# Mutating a minibinder against a Neisseria weaveri periplasmic protein

Target sequence: MKKTVFTLVAMLSAFSAPLYAESRAEILRIIERTPSEYCGIDKEEARIIRSGGNTYVLYGTSGTYDPHYKEYGGQPCSGGSGTYISHLAKLEYINGELRIVDSSLLENLNINTRFINTEGMKVNNGIWTFTNNEFANNDPNCCASKVYMNQIRLSDMKVLSRKFIGRRRY

Starting minibinder, 66 residues: MKEYYVDKIKIIEIEDGDNVYLKLTAKDEDGRPVSMGYKFPKKNLERYLPHVVKDFKRNFRGYVPV

The target was a periplasmic protein from Neisseria weaveri, and the site consisted mostly of its loops. It included a glycine-rich stretch from Gly79 to Thr83, the adjoining strand residue Tyr84, a patch from Pro140 to Cys143, and the terminal Tyr170, with charges supplied by Asp42 and Arg114. The binder faced this surface with strand 4, helix 1 and the loop after that helix. All structures and outcomes here were predicted by a model, and none came from an experiment.

## 1. p.Tyr38Gln and p.Asp55Tyr

In the starting binder, Tyr38 on strand 4 lay against target Asn141 and Cys142, while Asp55 on the helix formed a salt bridge with target Arg114 and touched Cys142. In the prediction, the pair of mutations appeared to compromise binding, and the starting design was kept.

Gln38 only grazed the target. Tyr55 hydrogen-bonded to target Ser81 and Gly82, but the salt bridge was gone, as was the contact of binder Phe40 with target Pro140. Lost aromatic packing or lost charge pairing could have been responsible.

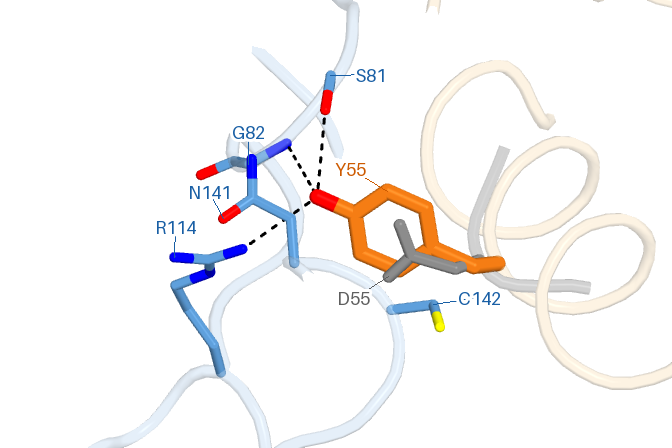
Close-up of p.Asp55Tyr, with the old side chain in gray, the new one in orange, and target residues including Ser81, Arg114 and Cys142 in blue. Throughout, dashed lines are the polar contacts of just the one model drawn; the text follows the consensus of the predictions, so the two can differ.

## 2. p.Arg58Asp

Arg58, on the binder helix, rested on target Tyr84 and made hydrogen bonds with target Ser62 and the Arg114 backbone. The p.Arg58Asp variant was predicted to bind far worse and was dropped.

Asp58 kept only the Tyr84 contact. A short acidic side chain probably could not replace arginine as a long-reaching donor to the target backbone.

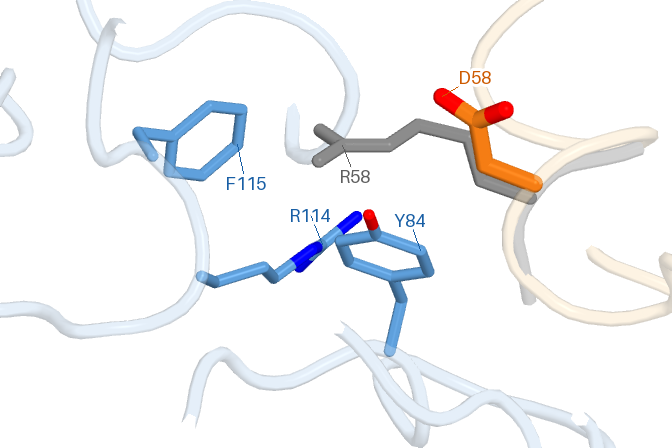
The p.Arg58Asp site beside target Tyr84, Arg114 and Phe115.

## 3. p.Asp30Tyr and p.Gly62Phe

Both positions lay in binder loops, where Asp30 brushed target Gln75 and Gly62 had no lasting contact. Predicted binding improved, and this candidate became the best design so far.

Tyr30 settled against target Gly74 and Gln75, hydrogen-bonding to the latter's backbone, while Phe62 lightly touched target Gly40. The rings plausibly extended the interface at its edges, although their contributions were not separated.

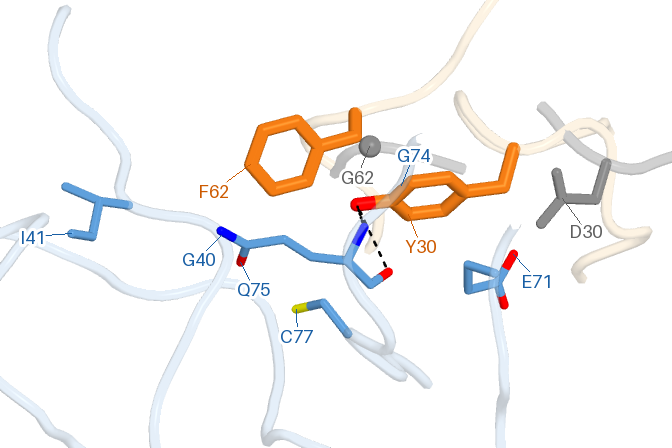
Mutations p.Gly62Phe and p.Asp30Tyr, with target residues including Gly40, Ile41, Gly74 and Gln75.

## 4. p.Phe40Val and p.Arg61Lys

Binder Phe40, on strand 4, sat against target Pro140. Loop residue Arg61 contacted target Asp42 and Ser62 and hydrogen-bonded to the Ile41 backbone. The computed outcome for binding was an improvement, and both mutations were carried forward.

Val40 still reached Pro140, and Lys61 formed salt bridges with target Asp42 and Glu44. The pose shifted: binder Gly37 gained a backbone hydrogen bond to target Asn141, and binder Phe62 and Tyr63 met target Ile41 and Cys77, respectively, while binder Tyr30 and Arg58 lost some contact. Charge pairing or the new seating may have explained the gain.

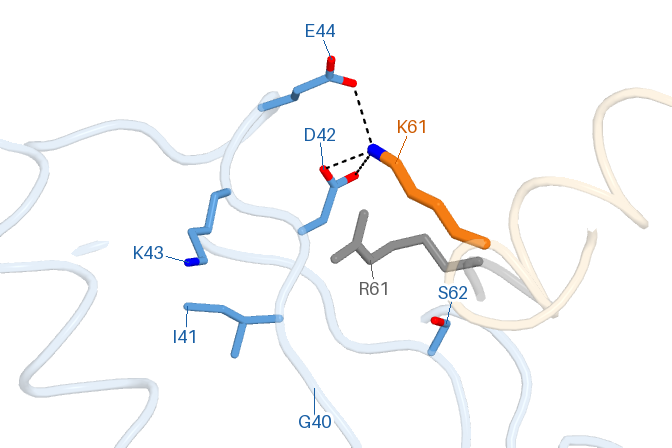
The p.Arg61Lys site near target Ile41, Asp42, Glu44 and Ser62.

## 5. p.Val34Phe and p.Arg58Lys

Val34, on binder strand 4, had no consistent partner, whereas Arg58 still engaged target Tyr84 and the Arg114 backbone. Under these mutations, modelled affinity moved downward, and neither was retained.

Phe34 reached target Gly79, which binder Phe60 no longer covered. Lys58 stayed on Tyr84 without the backbone hydrogen bond. Positive charge alone may have been insufficient at position 58, though Phe34 could also have disturbed the fit.

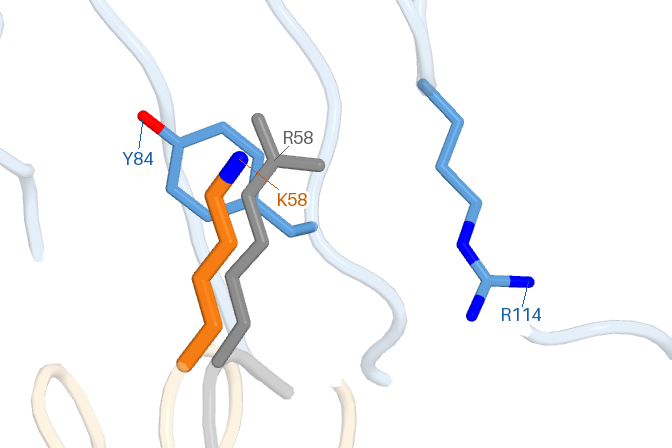
Mutation p.Arg58Lys with target Tyr84 and Arg114.

## 6. p.Arg32Lys

Binder Arg32, on strand 4, made no stable contact with the target. The model suggested that p.Arg32Lys left complex formation essentially unaffected, so arginine stayed.

Lys32 merely skimmed target Gly73 and Gly74. Exchanging similar charges at the rim presumably altered little.

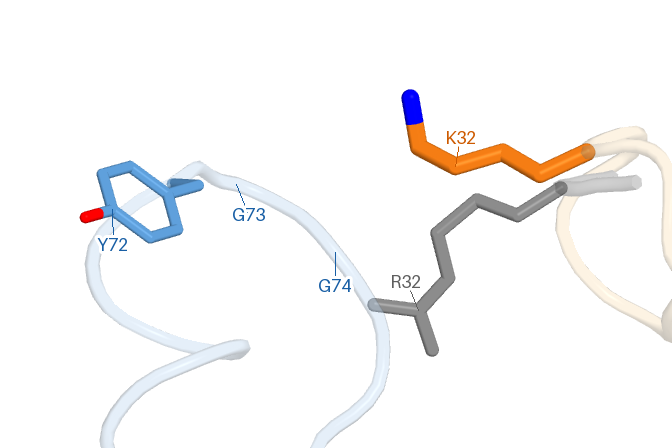
The p.Arg32Lys site alongside target Tyr72, Gly73 and Gly74.

## 7. p.Phe62Tyr

The binder's loop residue Phe62 lay over target Gly40 and Ile41. In the calculation, adding a hydroxyl to its ring appeared neutral for binding, and the mutation was not adopted.

Tyr62 kept that packing, extended it to target Asp42, and hydrogen-bonded to the Ile41 and Asp42 backbone. The new bonds may only have repaid the cost of taking those polar groups out of water.

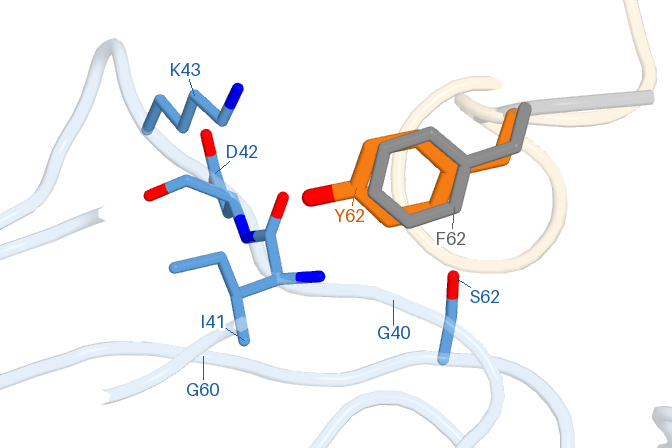
Mutation p.Phe62Tyr among target residues including Gly40, Ile41 and Asp42.

## 8. p.Tyr48Gln and p.Val52Met

On the binder helix, Tyr48 spanned target Pro140, Cys143 and Tyr170, and Val52 touched target Cys142. This variant bound far worse in the model and was set aside.

Gln48 retained only Tyr170, while Met52 remained on Cys142. Binder Gly37 and Tyr38 also lost their hold on target Asn141. Removing the broad ring was a likely cost, with the longer methionine possibly adding strain.

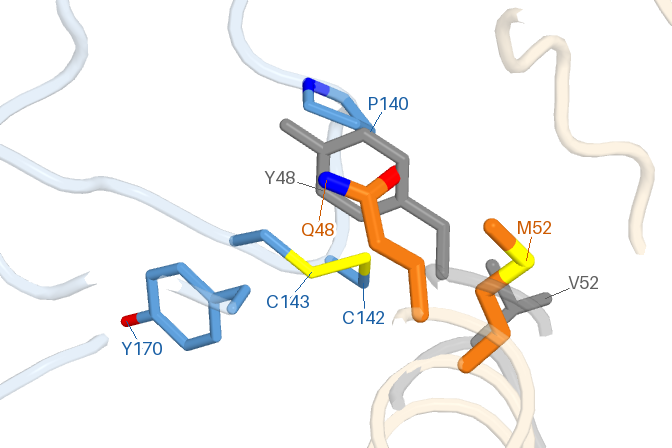
Mutations p.Tyr48Gln and p.Val52Met with target Pro140, Cys142, Cys143 and Tyr170.

## 9. p.His51Arg

His51, on the binder helix, leaned against target Tyr170. With arginine there, predicted binding deteriorated, and histidine was kept.

Arg51 touched target Cys143 as well as Tyr170, but brought its positive charge close to target Arg168. Repulsion probably outweighed the added packing.

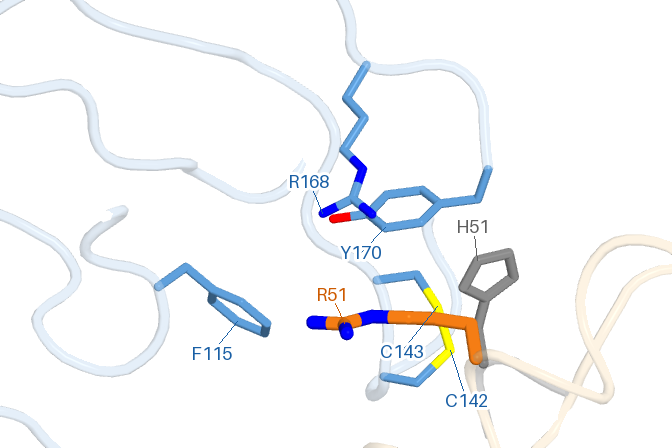
The p.His51Arg site with target residues including Cys143, Arg168 and Tyr170.

## 10. p.Met36Ile

In the best design so far, Met36 on strand 4 made only glancing contact with target Arg114 and Asn141. Changing it to isoleucine produced no appreciable change in computed binding, so methionine remained.

Ile36 fitted against target Gly80 and Ser81, and binder Asn59 also reached Gly80, but the hydrogen bond between binder Gly37 and target Asn141 disappeared. The gains and the loss may have cancelled.

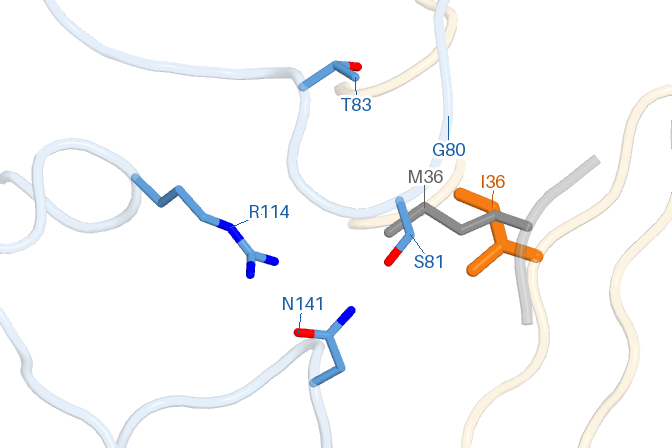
Mutation p.Met36Ile near target Gly80, Ser81, Arg114 and Asn141.

## 11. p.Tyr48Leu

This candidate changed only binder Tyr48, the helix residue covering target Pro140, Cys143 and Tyr170. Under p.Tyr48Leu, expected affinity fell, and tyrosine was retained.

Like glutamine before it, Leu48 contacted only Tyr170. Hydrophobic character alone seemed inadequate, probably because reaching Pro140 and Cys143 took the length and flat face of the ring.

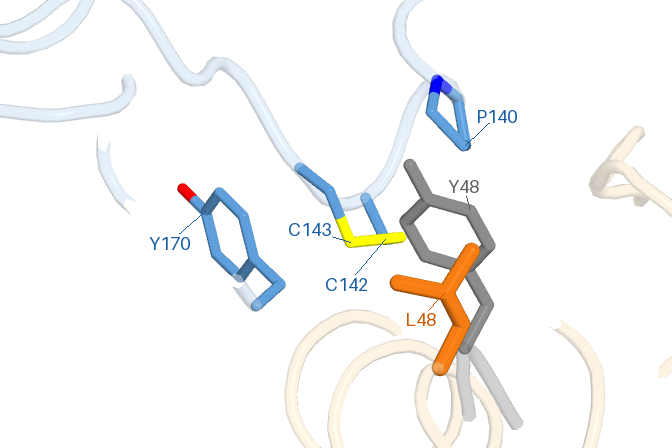
The p.Tyr48Leu site facing target Pro140, Cys142, Cys143 and Tyr170.

## 12. p.Asp55Tyr and p.Lys61Phe

Both binder residues formed salt bridges, helix residue Asp55 with target Arg114 and loop residue Lys61 with target Asp42 and Glu44. The aromatic replacements were predicted to strongly disfavor complex formation and were discarded.

The model could not place this binder reliably, so no new contacts could be read. Losing charge pairing at separate parts of the site was a plausible cause.

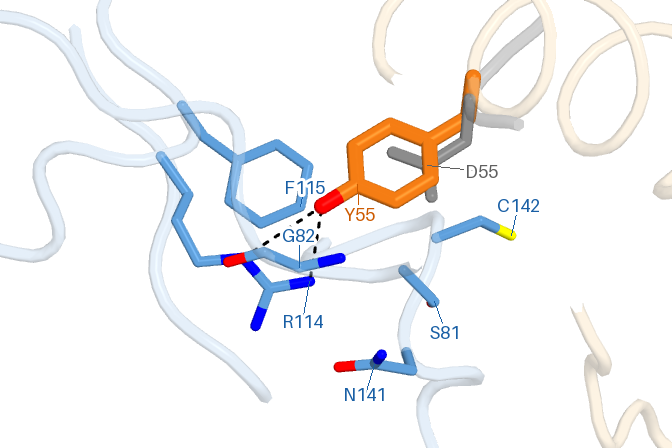
Mutation p.Asp55Tyr with target residues including Ser81, Arg114, Phe115 and Cys142.

## 13. p.Tyr63Val

Tyr63, in the loop after the binder helix, rested on target Cys77. According to the model, p.Tyr63Val appeared to boost binding, and it joined the best design so far.

Val63 contacted target Cys77 and Ser78. Binder Tyr30 returned to target Gln75, binder Arg58 regained its bond to target Ser62, and binder Asn59 met target Gly80. The links from binder Gly37 to target Asn141 and binder Lys61 to target Asp42 were lost. The smaller side chain may have let its neighbors settle more favorably.

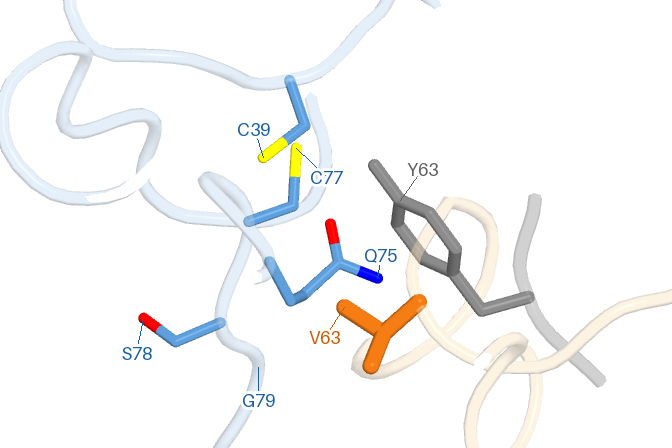
The p.Tyr63Val site beside target Cys77, Ser78 and Gly79.

## 14. p.Asp55Asn and p.Asn59Glu

Binder Asp55 paired with target Arg114. One helical turn along, Asn59 touched target Gly80 and hydrogen-bonded with Ser62, Thr83 and Tyr84. The variant was computed to bind much more weakly and was not kept.

Asn55 stayed on target Cys142 but lost the salt bridge. Glu59 paired with Arg114 instead and bonded to the target backbone from Gly82 to Tyr84, while binder Val63 left target Cys77. Moving the negative charge along the helix apparently could not reproduce the original fit.

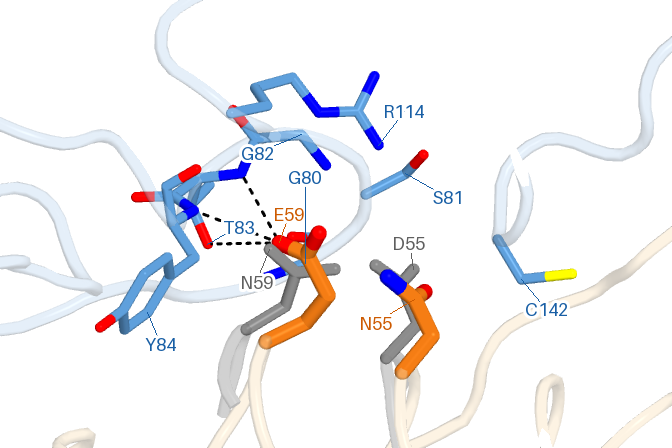
Mutations p.Asn59Glu and p.Asp55Asn with target residues including Gly82, Thr83, Tyr84 and Arg114.

## 15. p.His51Gln and p.Val52Ala

These neighbors on the binder helix touched target Tyr170 and Cys142, respectively. Predicted binding deteriorated sharply, leaving the best design so far unchanged.

Gln51 contacted target Cys143 and Tyr170, and Ala52 still met Cys142. Elsewhere, binder Tyr30 and Arg47 drew away from target Gln75 and Arg169. The contacts did not readily explain so large a decline, although alanine presumably buried less surface than valine.

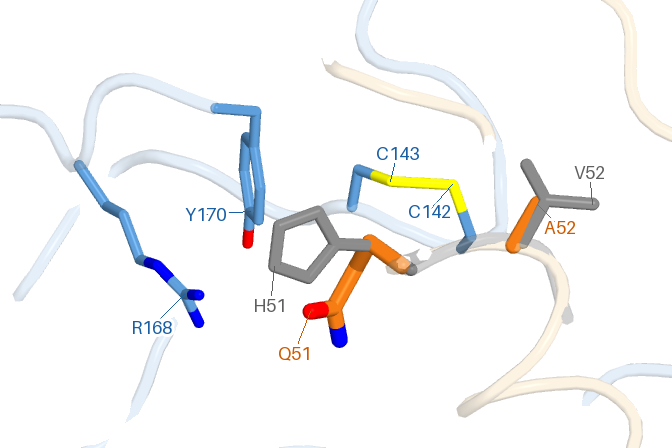
Mutations p.His51Gln and p.Val52Ala near target Cys142, Cys143, Arg168 and Tyr170.

## 16. p.Met36Gln and p.Val40Trp

On binder strand 4, Met36 by now lay against target Gly80 and Ser81, and Val40 against target Pro140. The modelled outcome for binding was a steep decline, and both mutations were rejected.

No dependable bound arrangement emerged. Tryptophan may have been too bulky, even though phenylalanine had fitted there, or glutamine too polar, but there were no contacts to test either idea against.

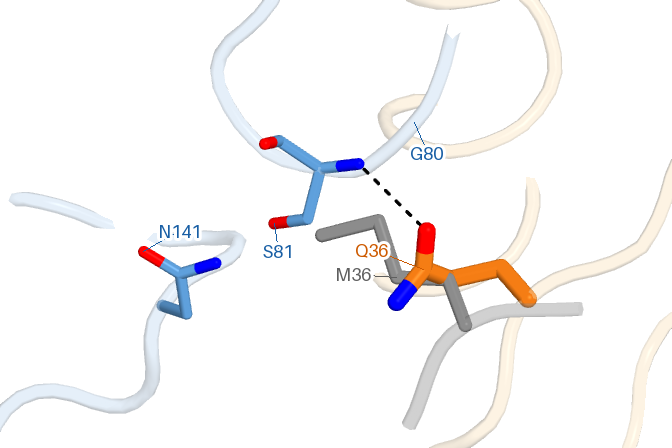
The p.Met36Gln site with target Gly80, Ser81 and Asn141.

## 17. p.Arg47Met and p.Asn59Tyr

Arg47, on the binder helix, touched target Arg169 despite their like charges, and lay on target Tyr170 while bonding to its backbone. Binder Asn59 hydrogen-bonded with target Ser62, Thr83 and Tyr84. Under these mutations, computed affinity dropped a long way, and neither was carried forward.

Met47 kept only packing with Tyr170, and Tyr59 only with target Gly80. Binder Phe60 also left target Gly79 and Gly80. Any relief of repulsion was probably overwhelmed by the lost hydrogen bonds and packing.

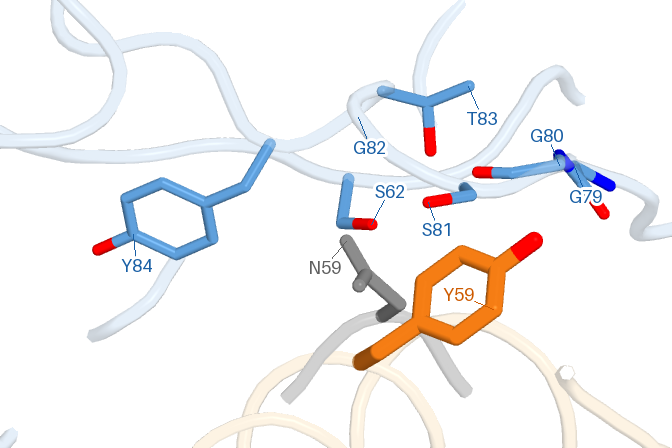
Mutation p.Asn59Tyr beside target Ser62 and the stretch from Gly79 to Tyr84.

## 18. p.Val52Met and p.Asn59Ala

On the binder helix, Val52 contacted target Cys142, and Asn59 bonded to the backbone of target Thr83 and Tyr84. By prediction, the pair likely disfavored complex formation, so it was dropped.

Met52 remained on Cys142. Ala59 kept a backbone hydrogen bond to target Ser62 and touched Gly82, but the bonds to Thr83 and Tyr84 vanished. The missing amide was a reasonable explanation, although Met52 was never tested alone.

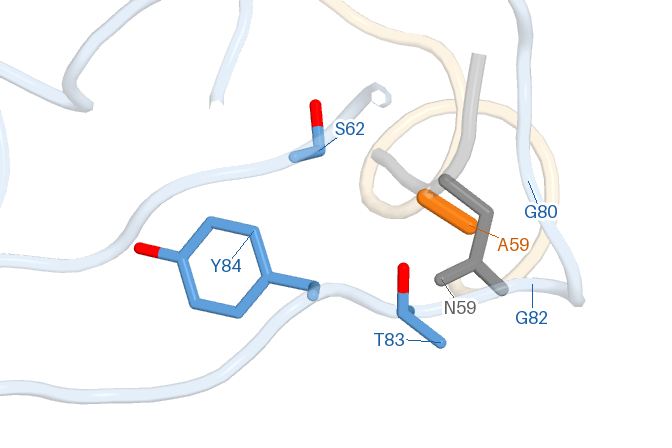
The p.Asn59Ala site with target Ser62, Gly82, Thr83 and Tyr84.

## 19. p.Phe60Val and p.Val63Phe

Phe60, at the end of the binder helix, covered target Gly79 and Gly80, while loop residue Val63 met target Cys77 and Ser78. In the model, exchanging them appeared to compromise binding severely, and the swap was not adopted.

Val60 only brushed target Ser62, and Phe63 lay against target Gly63, Cys77 and Gly79. Binder Asn59 lost some of its contacts, and binder Val40 left target Pro140. A ring at position 63 seemingly could not substitute for one at 60.

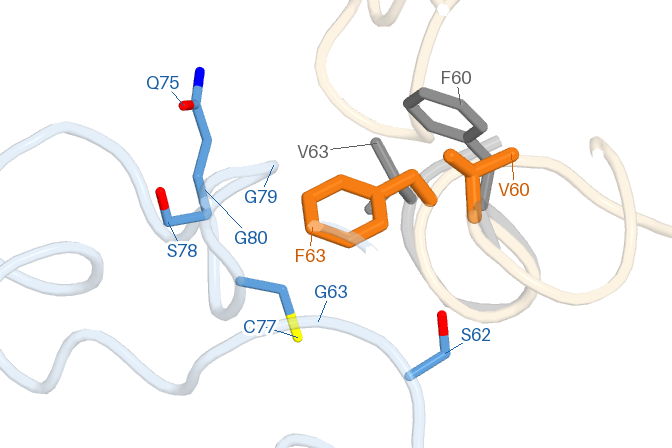
Mutations p.Val63Phe and p.Phe60Val with target residues including Ser62, Cys77, Gly79 and Gly80.

## The final design

Candidate 13 was the best overall, carrying p.Asp30Tyr, p.Phe40Val, p.Arg61Lys, p.Gly62Phe and p.Tyr63Val. It was predicted to bind far better than the starting design, with a confidently modelled interface.

Final sequence: MKEYYVDKIKIIEIEDGDNVYLKLTAKDEYGRPVSMGYKVPKKNLERYLPHVVKDFKRNFKFVVPV

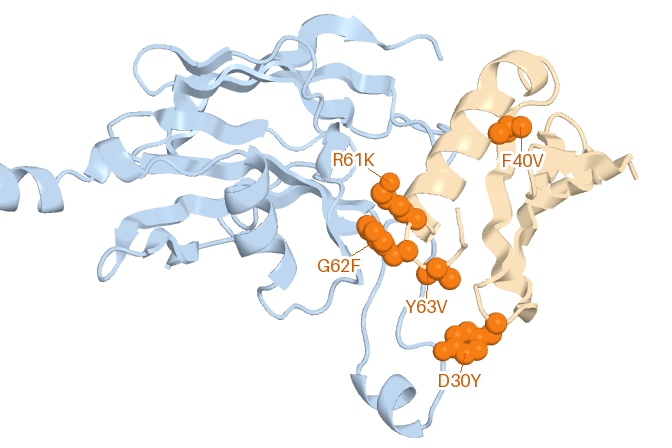
The whole final complex, with the target in pale blue, the binder in pale orange, and side chains that differ from the start as orange spheres.

## What this target wants from a binder

The predictions favored keeping the binder helix as it began. Its polar side used Asp55 to pair with target Arg114, Arg58 to reach that residue's backbone, and the small amide of Asn59 to bond with the backbone of target Thr83 and Tyr84. Its packing came from Tyr48, His51 and Val52 against target Pro140, Cys142, Cys143 and Tyr170, with binder Arg47 also holding Tyr170. Binder Phe60 covered target Gly79 and Gly80, whose lack of side chains suits a flat ring. Single mutations supported Tyr48, His51 and Arg58 directly, while evidence for the rest came from pairs.

Predicted gains arose outside the helix. The favored binder kept Tyr38 against target Asn141 and Cys142, carried aromatic residues at loop positions 30 and 62, combined Val40 with Lys61, and placed a compact valine at 63. Only that last gain was isolated. Conservative mutations at binder positions 32, 36 and 62 were tolerated without benefit.

The predictions argued against removing the rings at binder positions 48 and 60, removing or relocating the acid at 55, giving up hydrogen bonds to the target backbone, and placing a positive charge near target Arg168. Extra contacts alone did not reliably raise predicted affinity, and the favored designs added them at the edges while leaving the helix's side chains in place.